# Mutating a minibinder against a DUF4440 protein

The target is a DUF4440 domain-containing protein from Bacillales.

Target sequence: MENESAALKKHLCQLEQMLLKPEIRSSPKEPEKLLADDFFEFGSSGVDEGGLNIRKMTLYDFKIHPLSENAVLPTFRVKDETRRQDTLRSSIWKFCDGRWQMFFHQGTLIKS

Starting binder: MSIKEQIRATKERIAKAKNAIKQIEGMLEENKDSGETAGLLKQLIKDTKDPLAMLKIRLARLEQ

This is the structural model for those sequences.
């Protein structure tokens, strides 16, 4: 039971890290493989949207919170070394059609 | 982007935000006895409702 949760945590952490990569974020097709059809997000507030190279973004403090057998709420922080700002992120992932899909994502600025 | 495209995109975002709130409210009901998880879900609902209200205002302005 704990080993299943650890494996899921590692898997979802890897997916969240992939979605932070600039080549994924700028591509119209790559994120669709991980997003639900009804995906929704708010909360890029305080994050620079000007097309900067964001290879200096680091994900940390990753946790998962089970919602149901097929739904999980990860929470984590993202450090933006270019802006010297951190954001708190929350996502909801659902297991549908044989794969984990991100249904919801939100980020808020953390005051340093 | 044209005004027509901005209206379409805003309507789509409003519809998706309403759907997200509805689904998250269902998840909250299923998790109301988990204090930490319930608290996280309540905050997500609150944080989605405020921007939804702003999207509705934006749509009204675009349709003028």
């Amino acid at each position: 039971m704990e080993n299943e949760s650890a494996a899921l945590k590692k898997h979802l952490c890897q997916l969240e890290q992939m979605l932070l990569k600039p080549e994924i974020r700028s591509s119209p097709k790559e994120p669709e493989k991980l997003l639900a059809d009804d995906f929704f997000e708010f909360g890029s507030s305080g994050v620079d949207e000007g097309g900067l190279n964001i290879r200096k973004m680091t994900l940390y403090d990753f946790k998962i919170h089970p919602l149901s057998e097929n739904a999980v709420l990860p929470t984590f922080r993202v450090k933006d070394e270019t802006r010297r700002q951190d954001t708190l992120r929350s996502s909801i992932w659902k297991f549908c059609d044989g794969r984990w899909q991100m249904f919801f994502h939100q980020g808020t600025l953390i005051k340093s | 982007m044209s005004i027509k495209e901005q209206i379409r995109a805003t309507k789509e975002r409003i519809a998706k935000a309403k759907n997200a709130i509805k689904q998250i409210e269902g998840m909250l009901e299923e998790n109301k006895d988990s204090g930490e998880t319930a608290g996280l879900l309540k905050q997500l609902i609150k944080d989605t409702k405020d921007p939804l209200a702003m999207l509705k205002i934006r749509l009204a302005r675009l349709e003028q």

All structures and binding effects here are computed predictions, not bench measurements.

## Step 1: p.Lys16Val

Binder Lys16, in helix 1, rests against target Phe40. Changing it to valine makes no real difference to predicted complex formation. Valine reaches the same ring, which suggests the contact needs some hydrocarbon more than a charge. The starting sequence remains the working design.

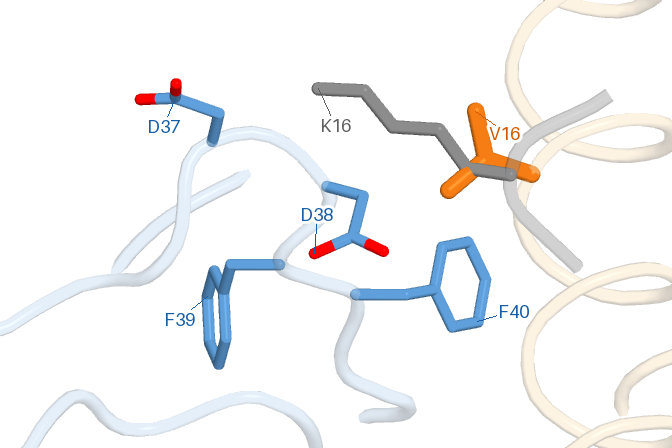
p.Lys16Val beside target Asp37, Asp38, Phe39 and Phe40, with the old side chain gray, the new one orange and target residues blue. In every panel, a dashed line is a polar contact in that particular model; the description keeps to bonds found in a majority of the models.

## Step 2: p.Ala17Tyr + p.Asn19Arg

In helix 1, Ala17 touches target Phe40 and Asn19 hydrogen-bonds to target Asp38. With both mutated, predicted binding goes down, so neither change stays.

Tyr17 still meets Phe40, but Arg19 finds no stable partner. Binder Arg13 loses its hydrogen bond to the backbone of target Glu41, while binder Glu36 picks up target His65. Tyrosine may be too bulky here, though either mutation could be responsible.

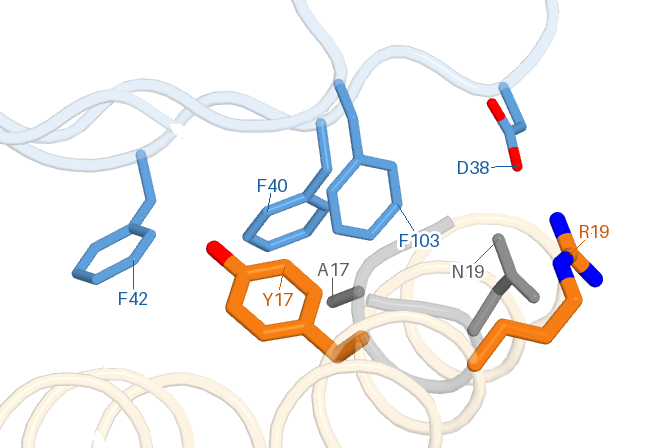
p.Ala17Tyr + p.Asn19Arg with target Asp38, Phe40, Phe42 and Phe103.

## Step 3: p.Met1Ser

Met1 sits in the binder's N-terminal loop without lasting target contact. Swapping in serine is expected to leave an about equally good binder. Serine doesn't engage the target either, which probably explains the tie. Met1 stays.

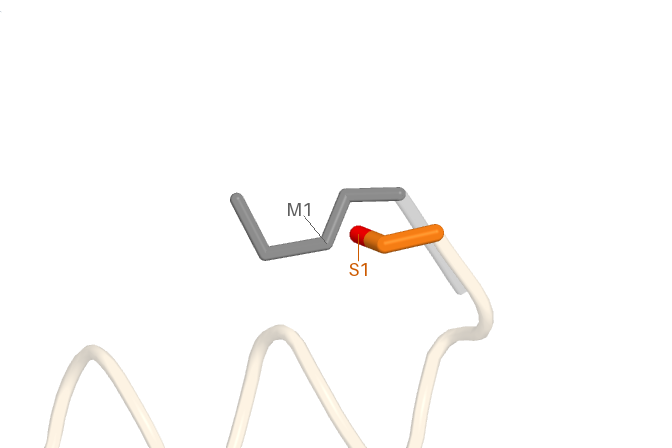
p.Met1Ser, with no target residue near enough to show.

## Step 4: p.Ile24Ala

Ile24, in helix 1, nestles against target Ile92 and Phe104. The predicted consequence of trimming it to alanine is a loss of binding.

Alanine only grazes those residues. Binder Leu44 also leaves target Ser90, and new contacts elsewhere don't compensate. The short side chain probably leaves a hydrophobic gap, so the working design keeps Ile24.

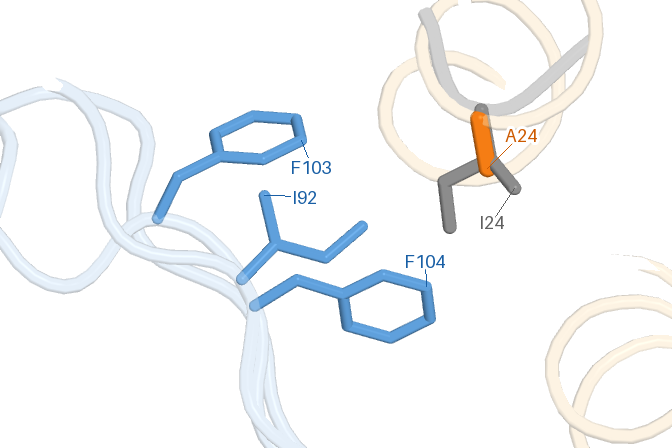
p.Ile24Ala facing target Ile92, Phe103 and Phe104.

## Step 5: p.Leu41Phe + p.Leu55Ala

In helix 2, Leu41 contacts target Leu67 and Leu55 contacts target Phe42. With this pair, modelled binding drops sharply, and both leucines stay.

Phe41 still touches Leu67, whereas Ala55 no longer reaches the target. Uncovering Phe42 is one plausible cost and fitting a rigid ring at position 41 is another, but this step can't separate them.

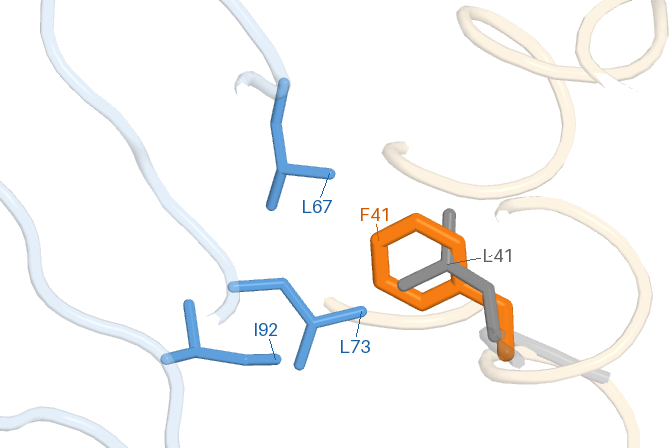
p.Leu41Phe near target Leu67, Leu73 and Ile92.

## Step 6: p.Ala17Glu + p.Leu41Met

Binder Ala17 lies against target Phe40, and binder Leu41 against target Leu67. Swapping in glutamate and methionine gives a weaker predicted binder, so the pair is dropped.

Glu17 touches target Phe40 and Phe42, Met41 keeps Leu67, and binder Leu44 loses target Ser90. A carboxylate beside aromatic rings may pay for shedding water, and flexible methionine may fit less snugly than leucine.

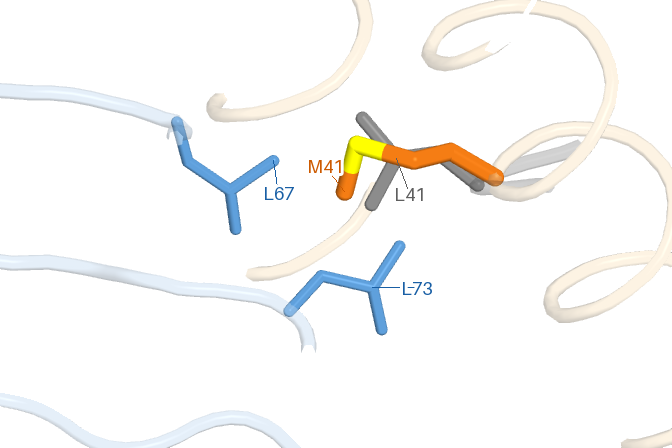
p.Leu41Met beside target Leu67 and Leu73.

## Step 7: p.Arg13Leu + p.Asn19Gln

Arg13, in helix 1, hydrogen-bonds to the backbone of target Glu41 and leans on target Phe42, while binder Asn19 bonds to target Asp38. The computed effect of the pair on complex formation is negligible.

Both hydrogen bonds vanish, but Leu13 covers target Phe40 and Phe42, and binder Ala17 and Leu41 add nonpolar contacts. Either packing offsets the lost bonds or they contribute little. The working design is unchanged.

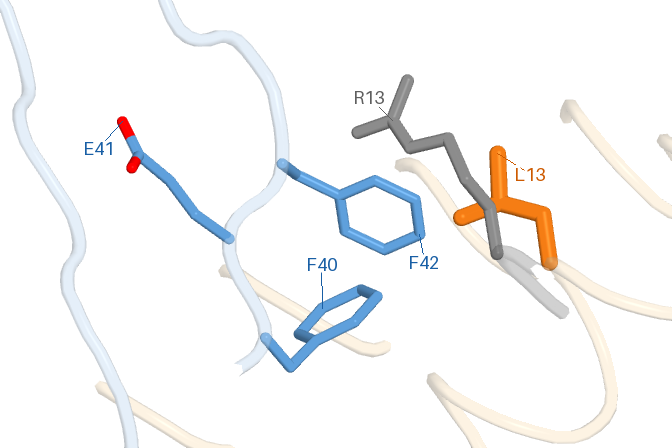
p.Arg13Leu with target Phe40, Glu41 and Phe42.

## Step 8: p.Leu41Asn + p.Leu44Pro

In helix 2, Leu41 meets target Leu67, and Leu44 sits on target Ser90 and Phe104. Predicted binding goes down steeply when both are replaced, and the pair is discarded.

The variant can't be placed reliably on the target, so its contacts are unknown. On general grounds, proline probably disrupts the helix, and asparagine is a poor match for a greasy patch.

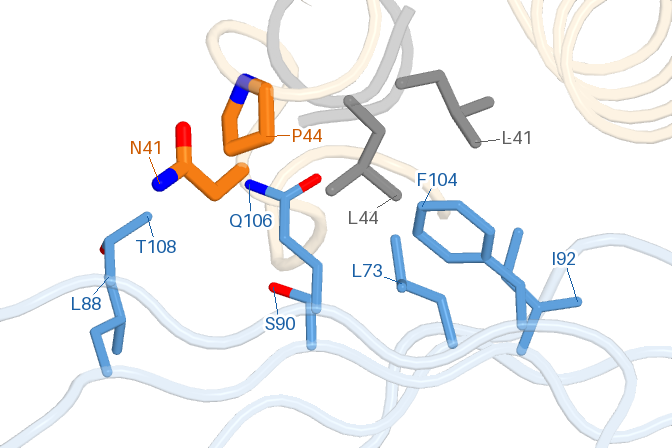
p.Leu41Asn + p.Leu44Pro overlaid on the working design's pose, near target Leu73, Ser90, Ile92, Phe104 and Gln106.

## Step 9: p.Leu44Ile

Here binder Leu44, which touches target Ser90 and Phe104, changes alone. Swapping in isoleucine yields a stronger predicted binder, which becomes the working design.

Ile44 keeps both partners, adds target Leu73 and makes a backbone hydrogen bond to target Gln106. Binder Ala17, Met27 and Leu41 gain contacts too, although Asn19 lets go of target Asp38. Since leucine and isoleucine are isomers, the benefit probably comes from shape: branching nearer the backbone seems to seat the helix better on the target's strands.

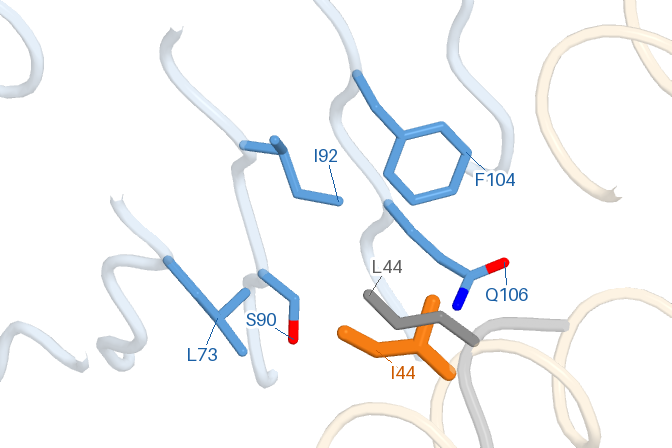
p.Leu44Ile among target Leu73, Ser90, Ile92, Phe104 and Gln106.

## Step 10: p.Leu55Ile

The same exchange comes at binder Leu55, which touches target Phe42. The predicted result for complex formation is a loss, so Leu55 stays.

Ile55 still contacts Phe42, but the interface shifts. Some contacts gained in step 9 disappear, including Ile44's bond to target Gln106, while other hydrogen bonds form. The altered branching may nudge the helix, though the local contacts offer no clear explanation.

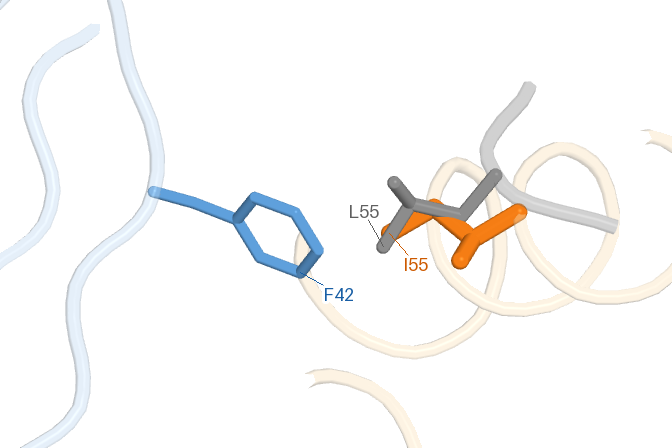
p.Leu55Ile next to target Phe42.

## Step 11: p.Glu36Asp + p.Leu41Arg

In helix 2, Glu36 just brushes target His65, and Leu41 now lies across target Leu67 and Leu73. With both mutations, computed binding falls a long way, and neither is kept.

Asp36 remains marginal, Arg41 has no steady partner, and binder Ile44 loses target Ser90 and Phe104. Putting a charge at a hydrophobic site is the likelier cause, though it isn't tested alone.

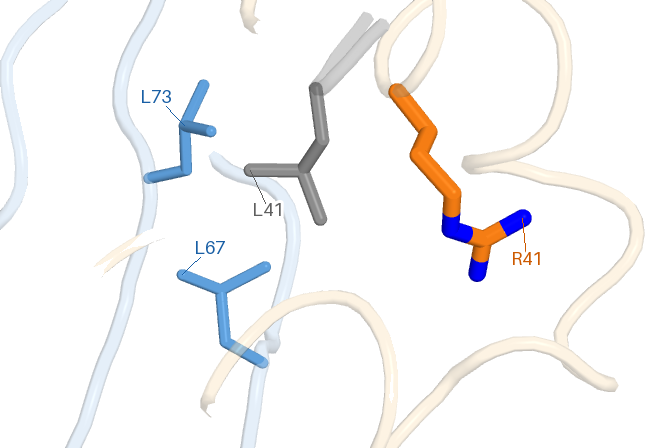
p.Leu41Arg with target Leu67 and Leu73.

## Step 12: p.Ile44Gly + p.Thr48Ile

Binder Ile44 engages target Leu73, Ser90, Phe104 and Gln106, and Thr48, a turn along, touches target Phe42. Mutating both brings a large predicted loss, so the working design stands.

Gly44 hardly reaches Phe104, while Ile48 contacts target Phe40 and Phe104. Binder Arg13 and Lys16 both come off Phe40. Glycine probably leaves a cavity and loosens the helix, but Ile48's share is unknown.

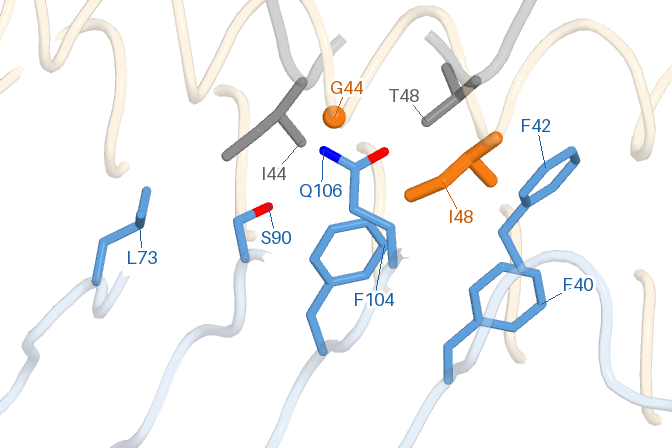
p.Ile44Gly + p.Thr48Ile with target Phe40, Phe42, Leu73, Ser90, Phe104 and Gln106.

## Step 13: p.Arg13Gln + p.Pro51Phe

Binder Arg13 currently touches target Phe40 and bonds to the backbone of target Glu41. Pro51, in helix 2, contacts target Phe42. Swapping in this pair is predicted to make a stronger binder, and both mutations join the working design.

Gln13 only skims Phe40, whereas Phe51 spans Phe40 and Phe42. Binder Asn19 regains target Asp38, and Ile44 loses its bond to target Gln106. Covering the aromatic patch and removing a proline from a helix could both help, but neither mutation is isolated.

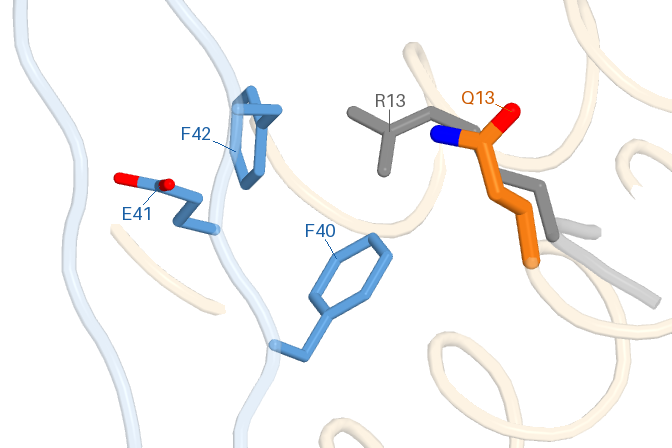
p.Arg13Gln beside target Phe40, Glu41 and Phe42.

## Step 14: p.Lys16Arg + p.Arg61Glu

Binder Lys16 rests on target Phe40, while Arg61, late in helix 2, has no regular target contact. Predicted binding stays put, and the pair isn't adopted.

Arg16 keeps Phe40 and hydrogen-bonds to the backbones of target Asp37 and Phe39, while Glu61 stays uninvolved. The new bonds may simply replace ones to water.

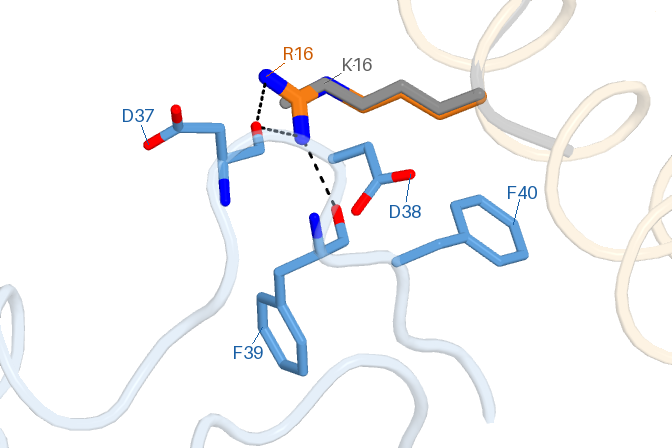
p.Lys16Arg with target Asp37, Asp38, Phe39 and Phe40.

## Step 15: p.Glu30Asn

Glu30, in helix 1, makes glancing contact with target Ser68. Asparagine makes essentially no difference to modelled complex formation. Even that light touch disappears, suggesting a peripheral position. Glu30 stays.

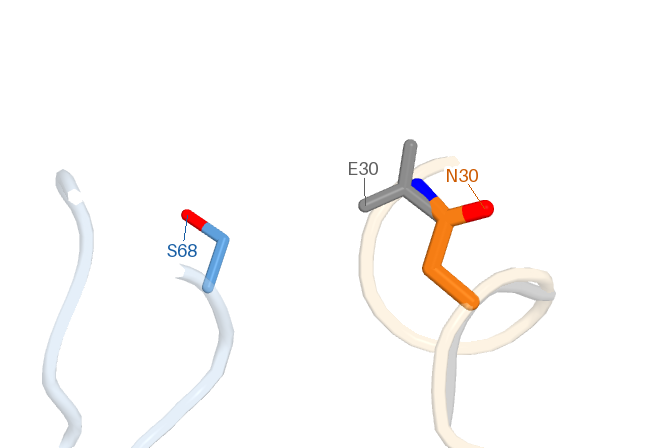
p.Glu30Asn near target Ser68.

## Step 16: p.Phe51His

Binder Phe51 lies against target Phe40 and Phe42. With histidine, predicted binding holds about level. His51 reaches both rings, so a smaller, more polar aromatic apparently suffices. The working design keeps Phe51.

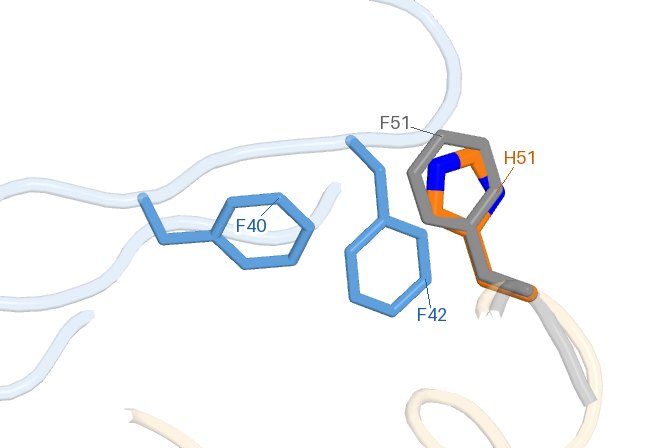
p.Phe51His against target Phe40 and Phe42.

## The resulting design

The best design overall carries p.Arg13Gln + p.Leu44Ile + p.Pro51Phe. It is predicted to bind far better than the start, with a confidently modelled interface.

Final sequence: MSIKEQIRATKEQIAKAKNAIKQIEGMLEENKDSGETAGLLKQIIKDTKDFLAMLKIRLARLEQ

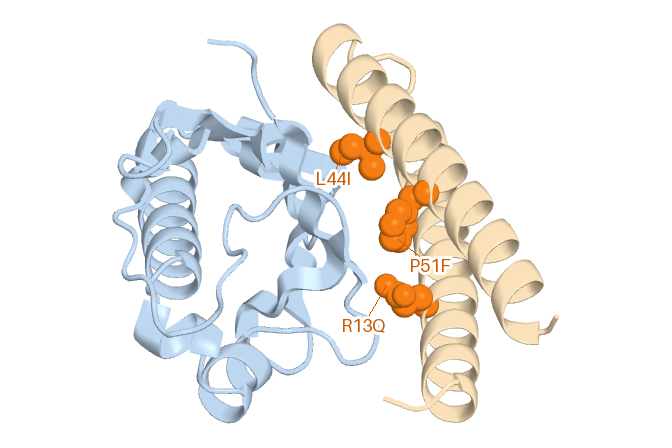
The whole final complex, with the target pale blue, the binder pale orange and the side chains changed by p.Arg13Gln + p.Leu44Ile + p.Pro51Phe as orange spheres.

## What this target wants

The predictions favor well-fitted hydrophobic side chains laid across the target's strands. At the center, binder Ile24 covers target Ile92, Phe103 and Phe104, and binder Ile44 covers target Leu73, Ser90 and Phe104. Single mutations support both choices. Leucine looks preferable at binder position 41, against target Leu67 and Leu73, although every replacement there comes with a second mutation.

Over target Phe40 and Phe42, the predictions accept phenylalanine or histidine at binder position 51 and tentatively favor a small residue at 17. Leucine beats isoleucine at 55, at least alongside Pro51. Binder Gln23, Asn31 and Asp47 supply hydrogen bonds, and Ala20, Met27 and Leu40 add packing, but their importance is untested. Binder positions 1, 13, 16, 30 and 61 tolerate the changes tried.

The predictions argue against shrinking the central side chains, putting polar or charged residues at binder position 41, or placing proline or glycine at 44. They also give little reason to chase extra hydrogen bonds at the rim.